User: The target is NifX, a nitrogenase iron-molybdenum cofactor biosynthesis protein from Methanothermobacter: MMVIHVIRIAVASDDGRYVNRHFADADAFIVFERIDNEIKFSEIRKLDGGKIEKHDDRWRRVLDLIDDCEIVICRRIGEKPLEEAKRRGVIVFESDDGIAAAILKSLTELNISCRV

The starting nanobody is: QVQLVESGGGLVQPGGSLRLSCAASGFTFEDYIDIWVRQAPGKGPEWIAYIRPGGSTHRDDSTKGRFTISRDNAKNTLYLQMTSLKPEDTALYYCARWDDEYTALDYRGPGTQVTVSS

Predicted starting complex, target first:
Amino acid sequence: MMVIHVIRIAVASDDGRYVNRHFADADAFIVFERIDNEIKFSEIRKLDGGKIEKHDDRWRRVLDLIDDCEIVICRRIGEKPLEEAKRRGVIVFESDDGIAAAILKSLTELNISCRV
Amino acid sequence: QVQLVESGGGLVQPGGSLRLSCAASGFTFEDYIDIWVRQAPGKGPEWIAYIRPGGSTHRDDSTKGRFTISRDNAKNTLYLQMTSLKPEDTALYYCARWDDEYTALDYRGPGTQVTVSS
Repeated sequence: MMVIHVIRIAVASDDGRYVNRHFADADAFIVFERIDNEIKFSEIRKLDGGKIEKHDDRWRRVLDLIDDCEIVICRRIGEKPLEEAKRRGVIVFESDDGIAAAILKSLTELNISCRV
Repeated sequence: QVQLVESGGGLVQPGGSLRLSCAASGFTFEDYIDIWVRQAPGKGPEWIAYIRPGGSTHRDDSTKGRFTISRDNAKNTLYLQMTSLKPEDTALYYCARWDDEYTALDYRGPGTQVTVSS
């Protein structure tokens, strides 16, 4: 039995083409929604980056920014943010691929179908 | 052929205002998600604002109230109204189109330079 629901995917990208930012250093995430096996642009979420300079505090704010996303794709992620992402039920993939390729690879590894 | 051409940049004093324009040919802005991006010297690109096909607009909280995106569908032109400009707003500003087929920004203009200097 297939259950159709919206899956939100956050991608750390500042150029809109590649996964190119590390999780804790990313200033923006592009959020996509998988609906009816199609991937659609949803929004761009930006971290208010001016006041928090400490790297450990920053990754907590990043997790809060995307805590409604089931999947996060970034260039790299540290052990602490990865452990906390797992506790929150957020699945993290590391990639330097183009955004489309990275999304499709992540869904494939989770056995989530996506229309070509 | 898809083409995007920005204009309206220049040298402006802090506290000043500028209106950037982006003229499109080869496609209809109204049918796409259209985006303003800036890139300061030595820094990566920074998302500024975008507008959806239905006309809803989204802007970065860090520029809260100072930058407004709009679109004139009859002229097929995208705008960025900038007010209360600061030296840190100095950057190359360009418009871009989001292509759902490639899940990426597929076209961007060459940009228009904004320099905010006292």

How does it sit?

Model: The structures and binding effects here are computed, so treat them as plausible estimates rather than measurements. Numbering is sequential along each chain, not by an antibody scheme.

The binder's framework W47 and CDR3 W98 cover a largely hydrophobic patch comprising target G16, I30, F32, F41 and I44. CDR2 hydrogen-bonds to a target strand, while CDR3 meets the target loop at G16 and R17.

User: The first candidate combines Y50->F and R52->G in CDR2. Y50 lies against target F41, E43 and I44 and hydrogen-bonds to the I44 backbone; R52 bonds to the target S42 backbone. Is stronger binding predicted?

Model: No, predicted binding weakens sharply, and no reliable pose emerges. Both side-chain hydrogen bonds become impossible, which may explain it, though neither replacement can be singled out.

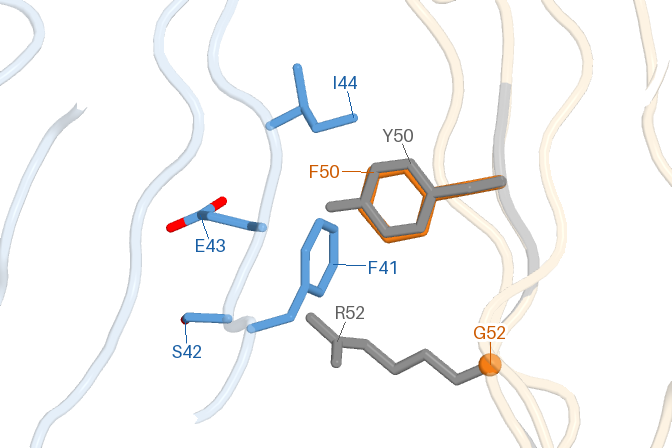
Y50->F and R52->G overlaid on the earlier pose, with old side chains gray, new ones orange, and target F41, S42, E43 and I44 blue. These views use one predicted model apiece and draw its polar contacts as dashes; the text follows the consensus of the predictions, so the two can differ.

User: CDR3's L105 rests on target G16, and its backbone bonds to G16 and R17. Would L105->F bind better or worse?

Model: Far worse than the reference, still the starting design, in the prediction. Its placement is uncertain; perhaps the ring is too bulky for such close backbone pairing.

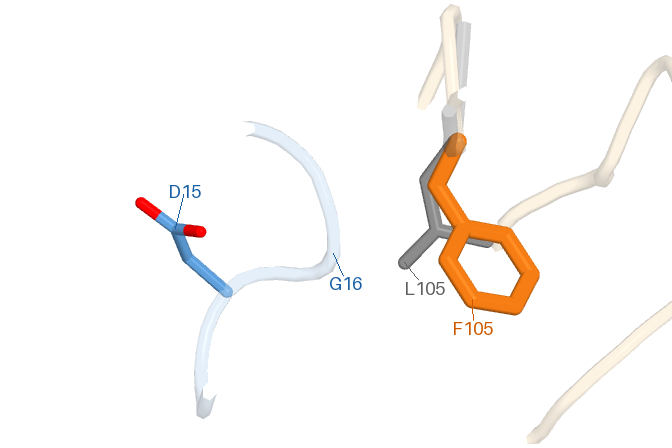
L105->F beside target D15 and G16.

User: Is R52->L alone, at the bond to target S42, a gain-of-affinity replacement?

Model: No, it greatly reduces predicted affinity, leaving no dependable pose. Leucine's side chain cannot donate that hydrogen bond, a likely cause.

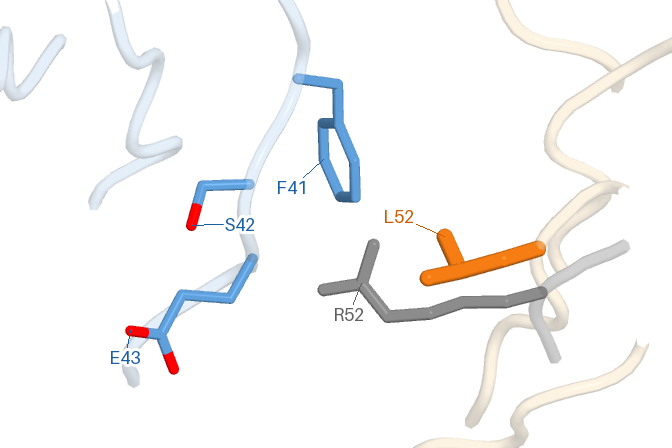
R52->L near target F41, S42 and E43.

User: Y102 in CDR3 only grazes target A100. Does Y102->Q bring stronger binding?

Model: Yes, stronger binding is predicted, and this becomes the reference. Glutamine grazes the same residue, so the contacts don't explain the gain.

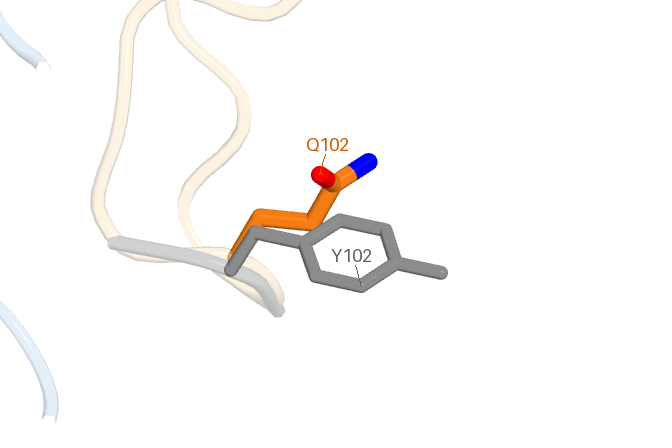
Y102->Q, with no target residue close enough to draw.

User: Would R52->S, changing the partner of target S42, bind better or worse?

Model: Worse than the reference, as modelled. Serine makes no lasting contact, and binder W47 loses its bond to the target S13 backbone. Serine can donate a hydrogen bond but is probably too short here.

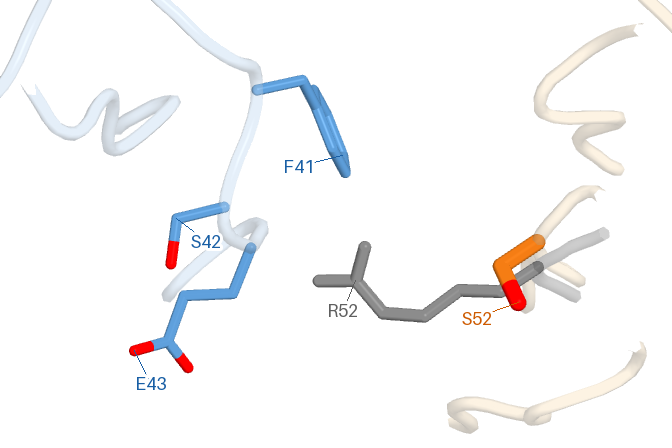
R52->S near target F41, S42 and E43.

User: R52->K changes that same position, alongside T103->V in CDR3, where threonine touches target F32 and A100. Does the pair gain affinity?

Model: Yes, predicted affinity improves, and both carry forward. K52 keeps the bond to target S42 and touches F41, V103 adds target I39, and binder W47 gains target D14. Lysine plausibly preserves the necessary reach while valine suits the nonpolar surroundings, but their shares are unresolved.

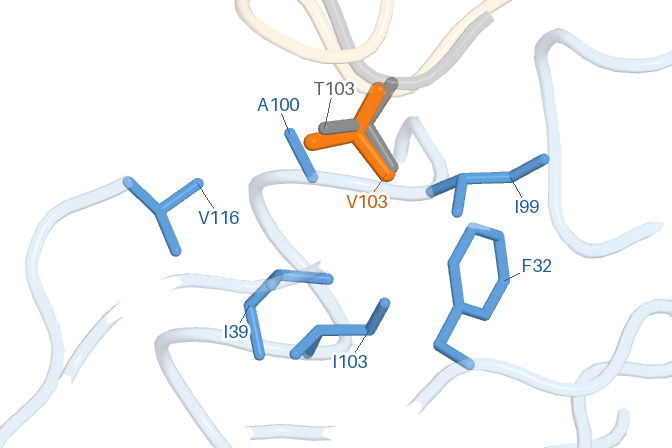
T103->V among target F32, I39, I99, A100 and I103.

User: CDR1's I33 leans on target F41. Does I33->V strengthen binding?

Model: Yes, computed binding is stronger, making this the reference. Valine retains target F41, and binder W47 picks up target D15. The smaller side chain may let the nanobody settle more snugly.

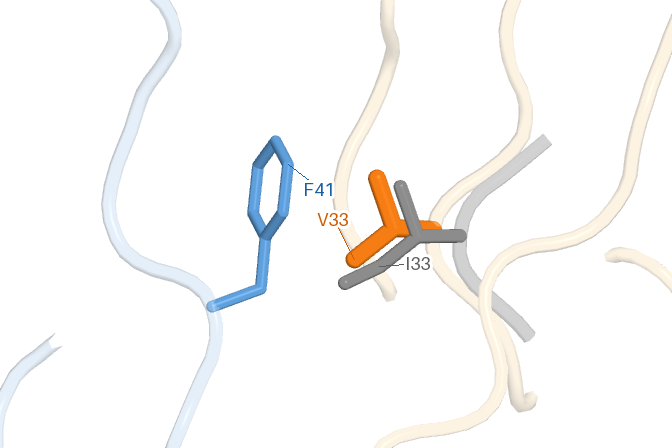
I33->V beside target F41.

User: In this reference, CDR3's D100 contacts target K40 and hydrogen-bonds to the F41 backbone. Would D100->G fare better or worse?

Model: Far worse, by prediction, with no well-defined docking. Glycine removes the bonding side chain and may also loosen the loop.

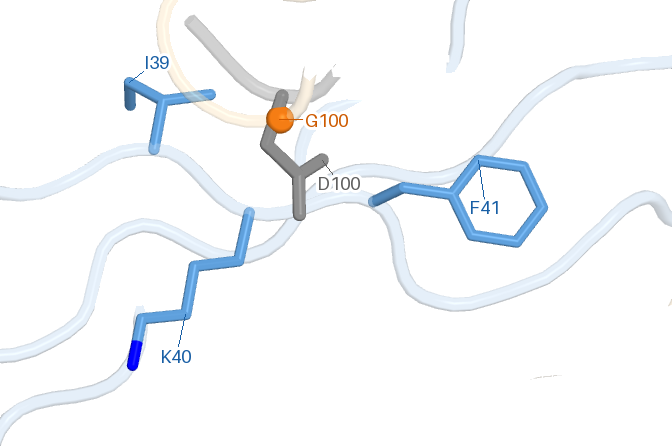
D100->G near target I39, K40 and F41.

User: Does D100->S, at those same contacts, raise affinity?

Model: No, it lowers expected affinity, though less than glycine. Serine has no stable partner, binder W47 loses target D15, and binder V103 loses target I39. Aspartate's reach or charge probably helps position the loop.

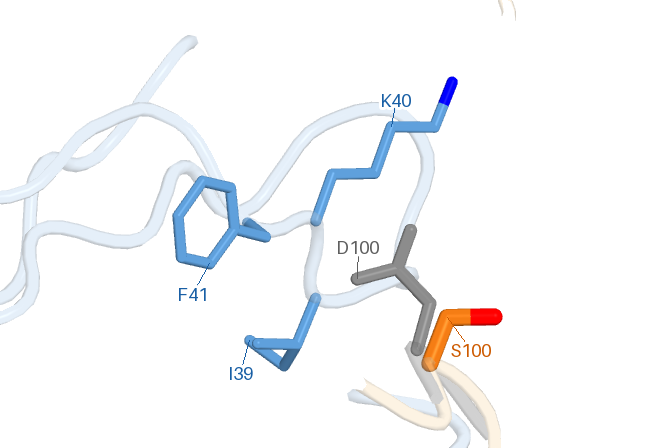
D100->S near target I39, K40 and F41.

User: Binder K52 bonds to the target S42 backbone. Does K52->N give stronger binding?

Model: No, modelled binding weakens greatly. Asparagine loses the bond and merely brushes target F41, while binder W47 loses target D15. As with serine, polarity without length seems insufficient.

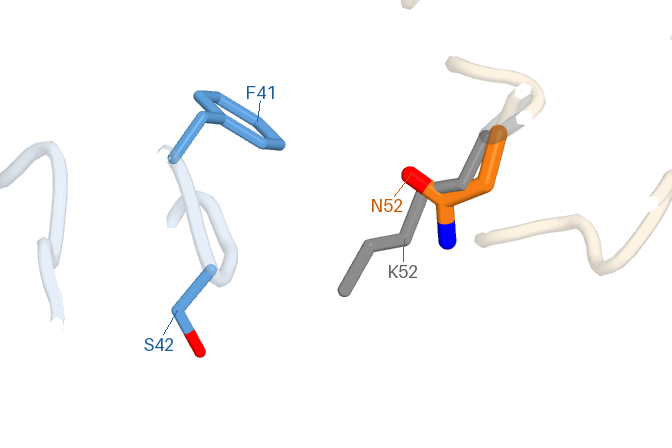
K52->N beside target F41 and S42.

User: Binder V103 sits against target F32, I39 and A100. Would V103->L bind better or worse?

Model: Neither; predicted binding is about the same, so valine stays. Leucine keeps those partners, although binder W47 loses target D15. This patch apparently accepts either aliphatic side chain.

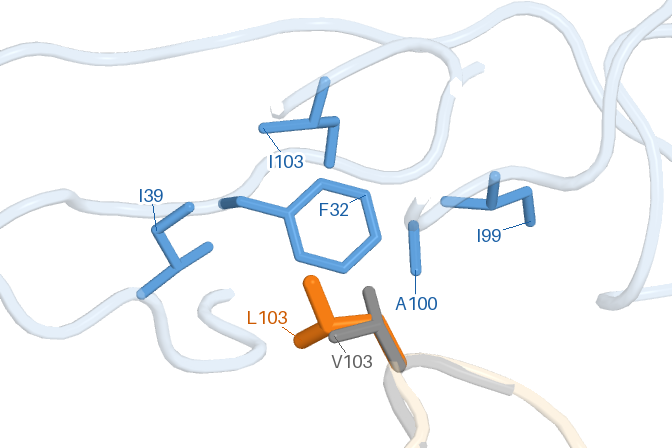
V103->L among target F32, I39, I99, A100 and I103.

User: The next candidate pairs D34->M with Y50->A. CDR1's D34 has no consistent target contact; Y50 touches target F41, E43 and I44 and bonds to the I44 backbone. Is there an affinity gain?

Model: Yes, computed affinity improves, and both join the reference. A50 still touches target F41 and I44, and M34 has no regular target partner. Binder I35 now reaches target I44 and binder K52 presses against target S42, though binder W47 and D60 lose packing with target D15 and K46, respectively.

The tyrosine's bond is thus dispensable in this combination. Removing the ring may let neighbours approach, or methionine may act within the nanobody; neither effect is isolated.

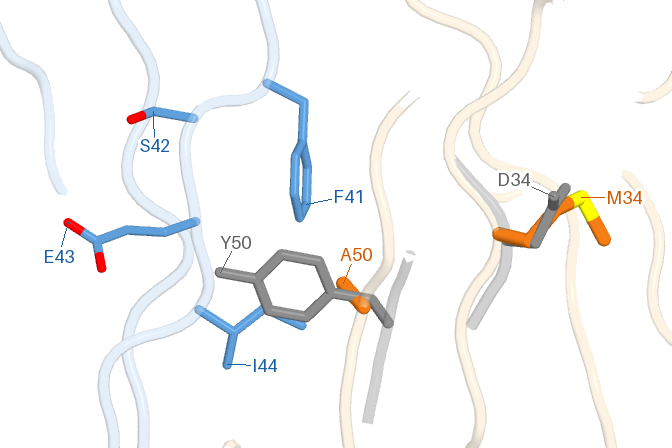
Y50->A and D34->M, with target F41, S42, E43 and I44.

User: CDR3's W98 spans target G16, I30, F32 and F41. Does W98->Y tighten binding?

Model: No, predicted binding is much weaker. Tyrosine keeps only target F32 and F41, and binder W47 loses target D14. New contacts from binder H58 to target I44 and binder D60 to target K46 don't compensate. The smaller ring probably cannot cover the patch.

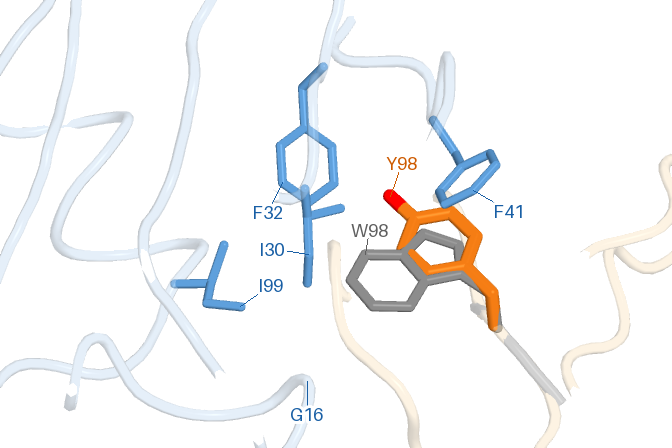
W98->Y amid target G16, I30, F32 and F41.

User: Binder D100 now only skims target I39, K40 and F41, while binder V103 touches target F32 and A100. Would D100->G with V103->L bind better or worse?

Model: Far worse, as computed. L103 adds target I39, which G100 just brushes, and binder W98 loses target G16. Since leucine alone is neutral in an earlier candidate, glycine is the likelier cause, perhaps through loop flexibility.

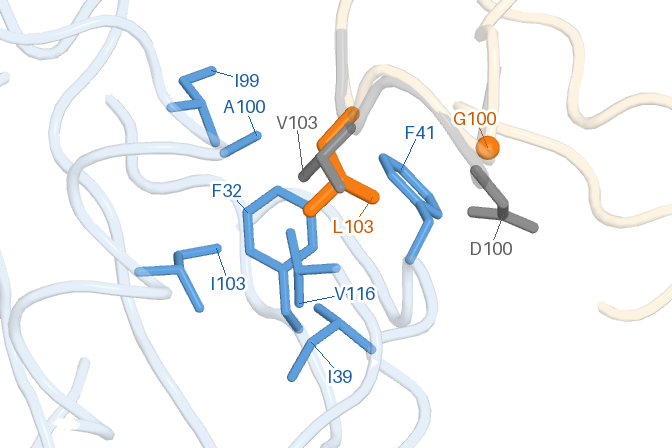
V103->L and D100->G, with target F32, I39, F41 and A100.

User: CDR1's D31 has no persistent target contact, and binder K52 touches and bonds to target S42. Does D31->N with K52->F improve affinity?

Model: No, predicted affinity drops steeply. N31 remains unengaged, F52 lies on target F41 and S42 without the bond, and binder W98 loses target G16 and I30. The missing donor would fit the other results at position 52, though D31->N may contribute.

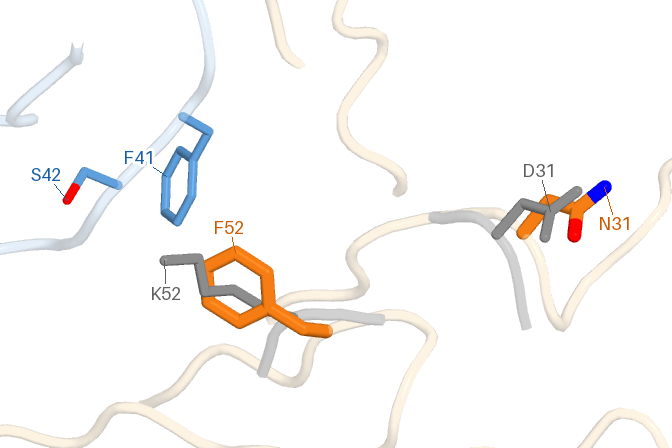
K52->F and D31->N, with target F41 and S42.

User: Binder Q102 scarcely reaches target A100. Does Q102->W produce stronger binding?

Model: No, modelled binding weakens. Tryptophan makes the same faint contact, leaving the loss unexplained, although tyrosine also trails glutamine here.

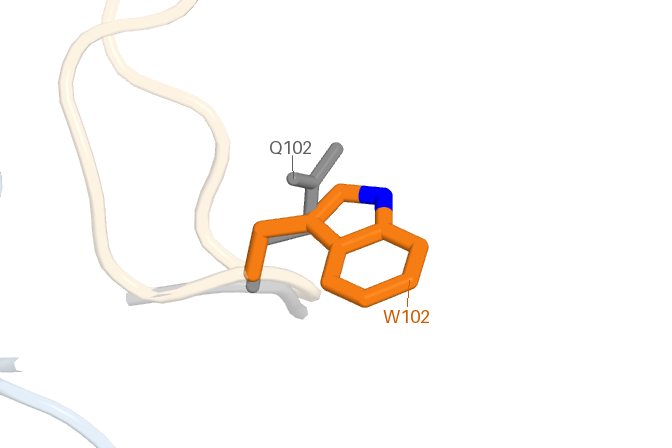
Q102->W, with no target residue near enough to show.

User: In CDR3, W98 covers target G16, I30, F32 and F41, and A104 lightly touches target G16 and R17. Is W98->V with A104->Y a gain in affinity?

Model: No, expected affinity falls greatly, and no trustworthy pose results. Valine probably leaves the patch uncovered, and tyrosine may crowd the target loop, but the effects cannot be separated.

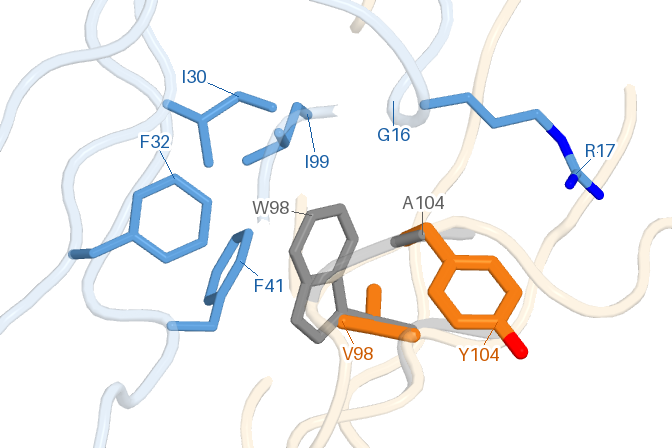
W98->V and A104->Y overlaid on the earlier pose, with target G16, R17, I30, F32 and F41.

User: Which design is best overall?

Model: The one carrying I33->V, D34->M, Y50->A, R52->K, Y102->Q and T103->V. It has a confidently modelled interface and is predicted to bind far better than the start: QVQLVESGGGLVQPGGSLRLSCAASGFTFEDYVMIWVRQAPGKGPEWIAAIKPGGSTHRDDSTKGRFTISRDNAKNTLYLQMTSLKPEDTALYYCARWDDEQVALDYRGPGTQVTVSS

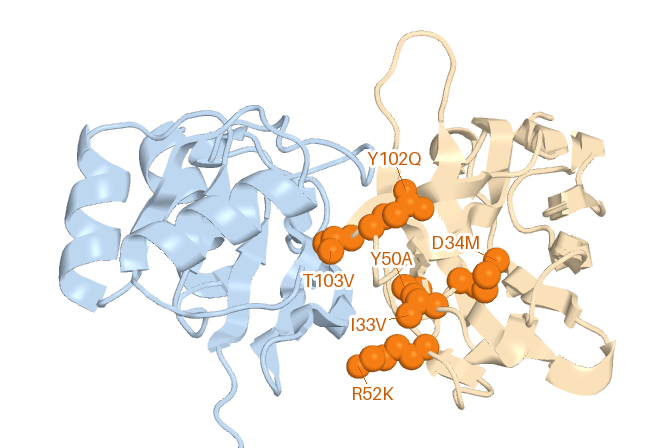
The final complex, with the target pale blue, the binder pale orange and side chains that differ from the start as orange spheres.

User: What does this target want from a binder?

Model: The predictions favor broad aromatic cover of its hydrophobic patch, from binder W98 and from W47, which is never varied. They favor a long, positively charged donor at binder position 52 for the target S42 backbone, and leucine at 105 against target G16. Around these, the binder does well with modest nonpolar side chains: valine at 33, valine or leucine at 103, and alanine at 50 when paired with M34.

They also favor keeping binder D100 and Q102, despite their light final contacts. The binder choices they disfavor are short or nonpolar residues at 52, smaller ones at 98, serine and especially glycine at 100, and aromatic rings at 102 or 105.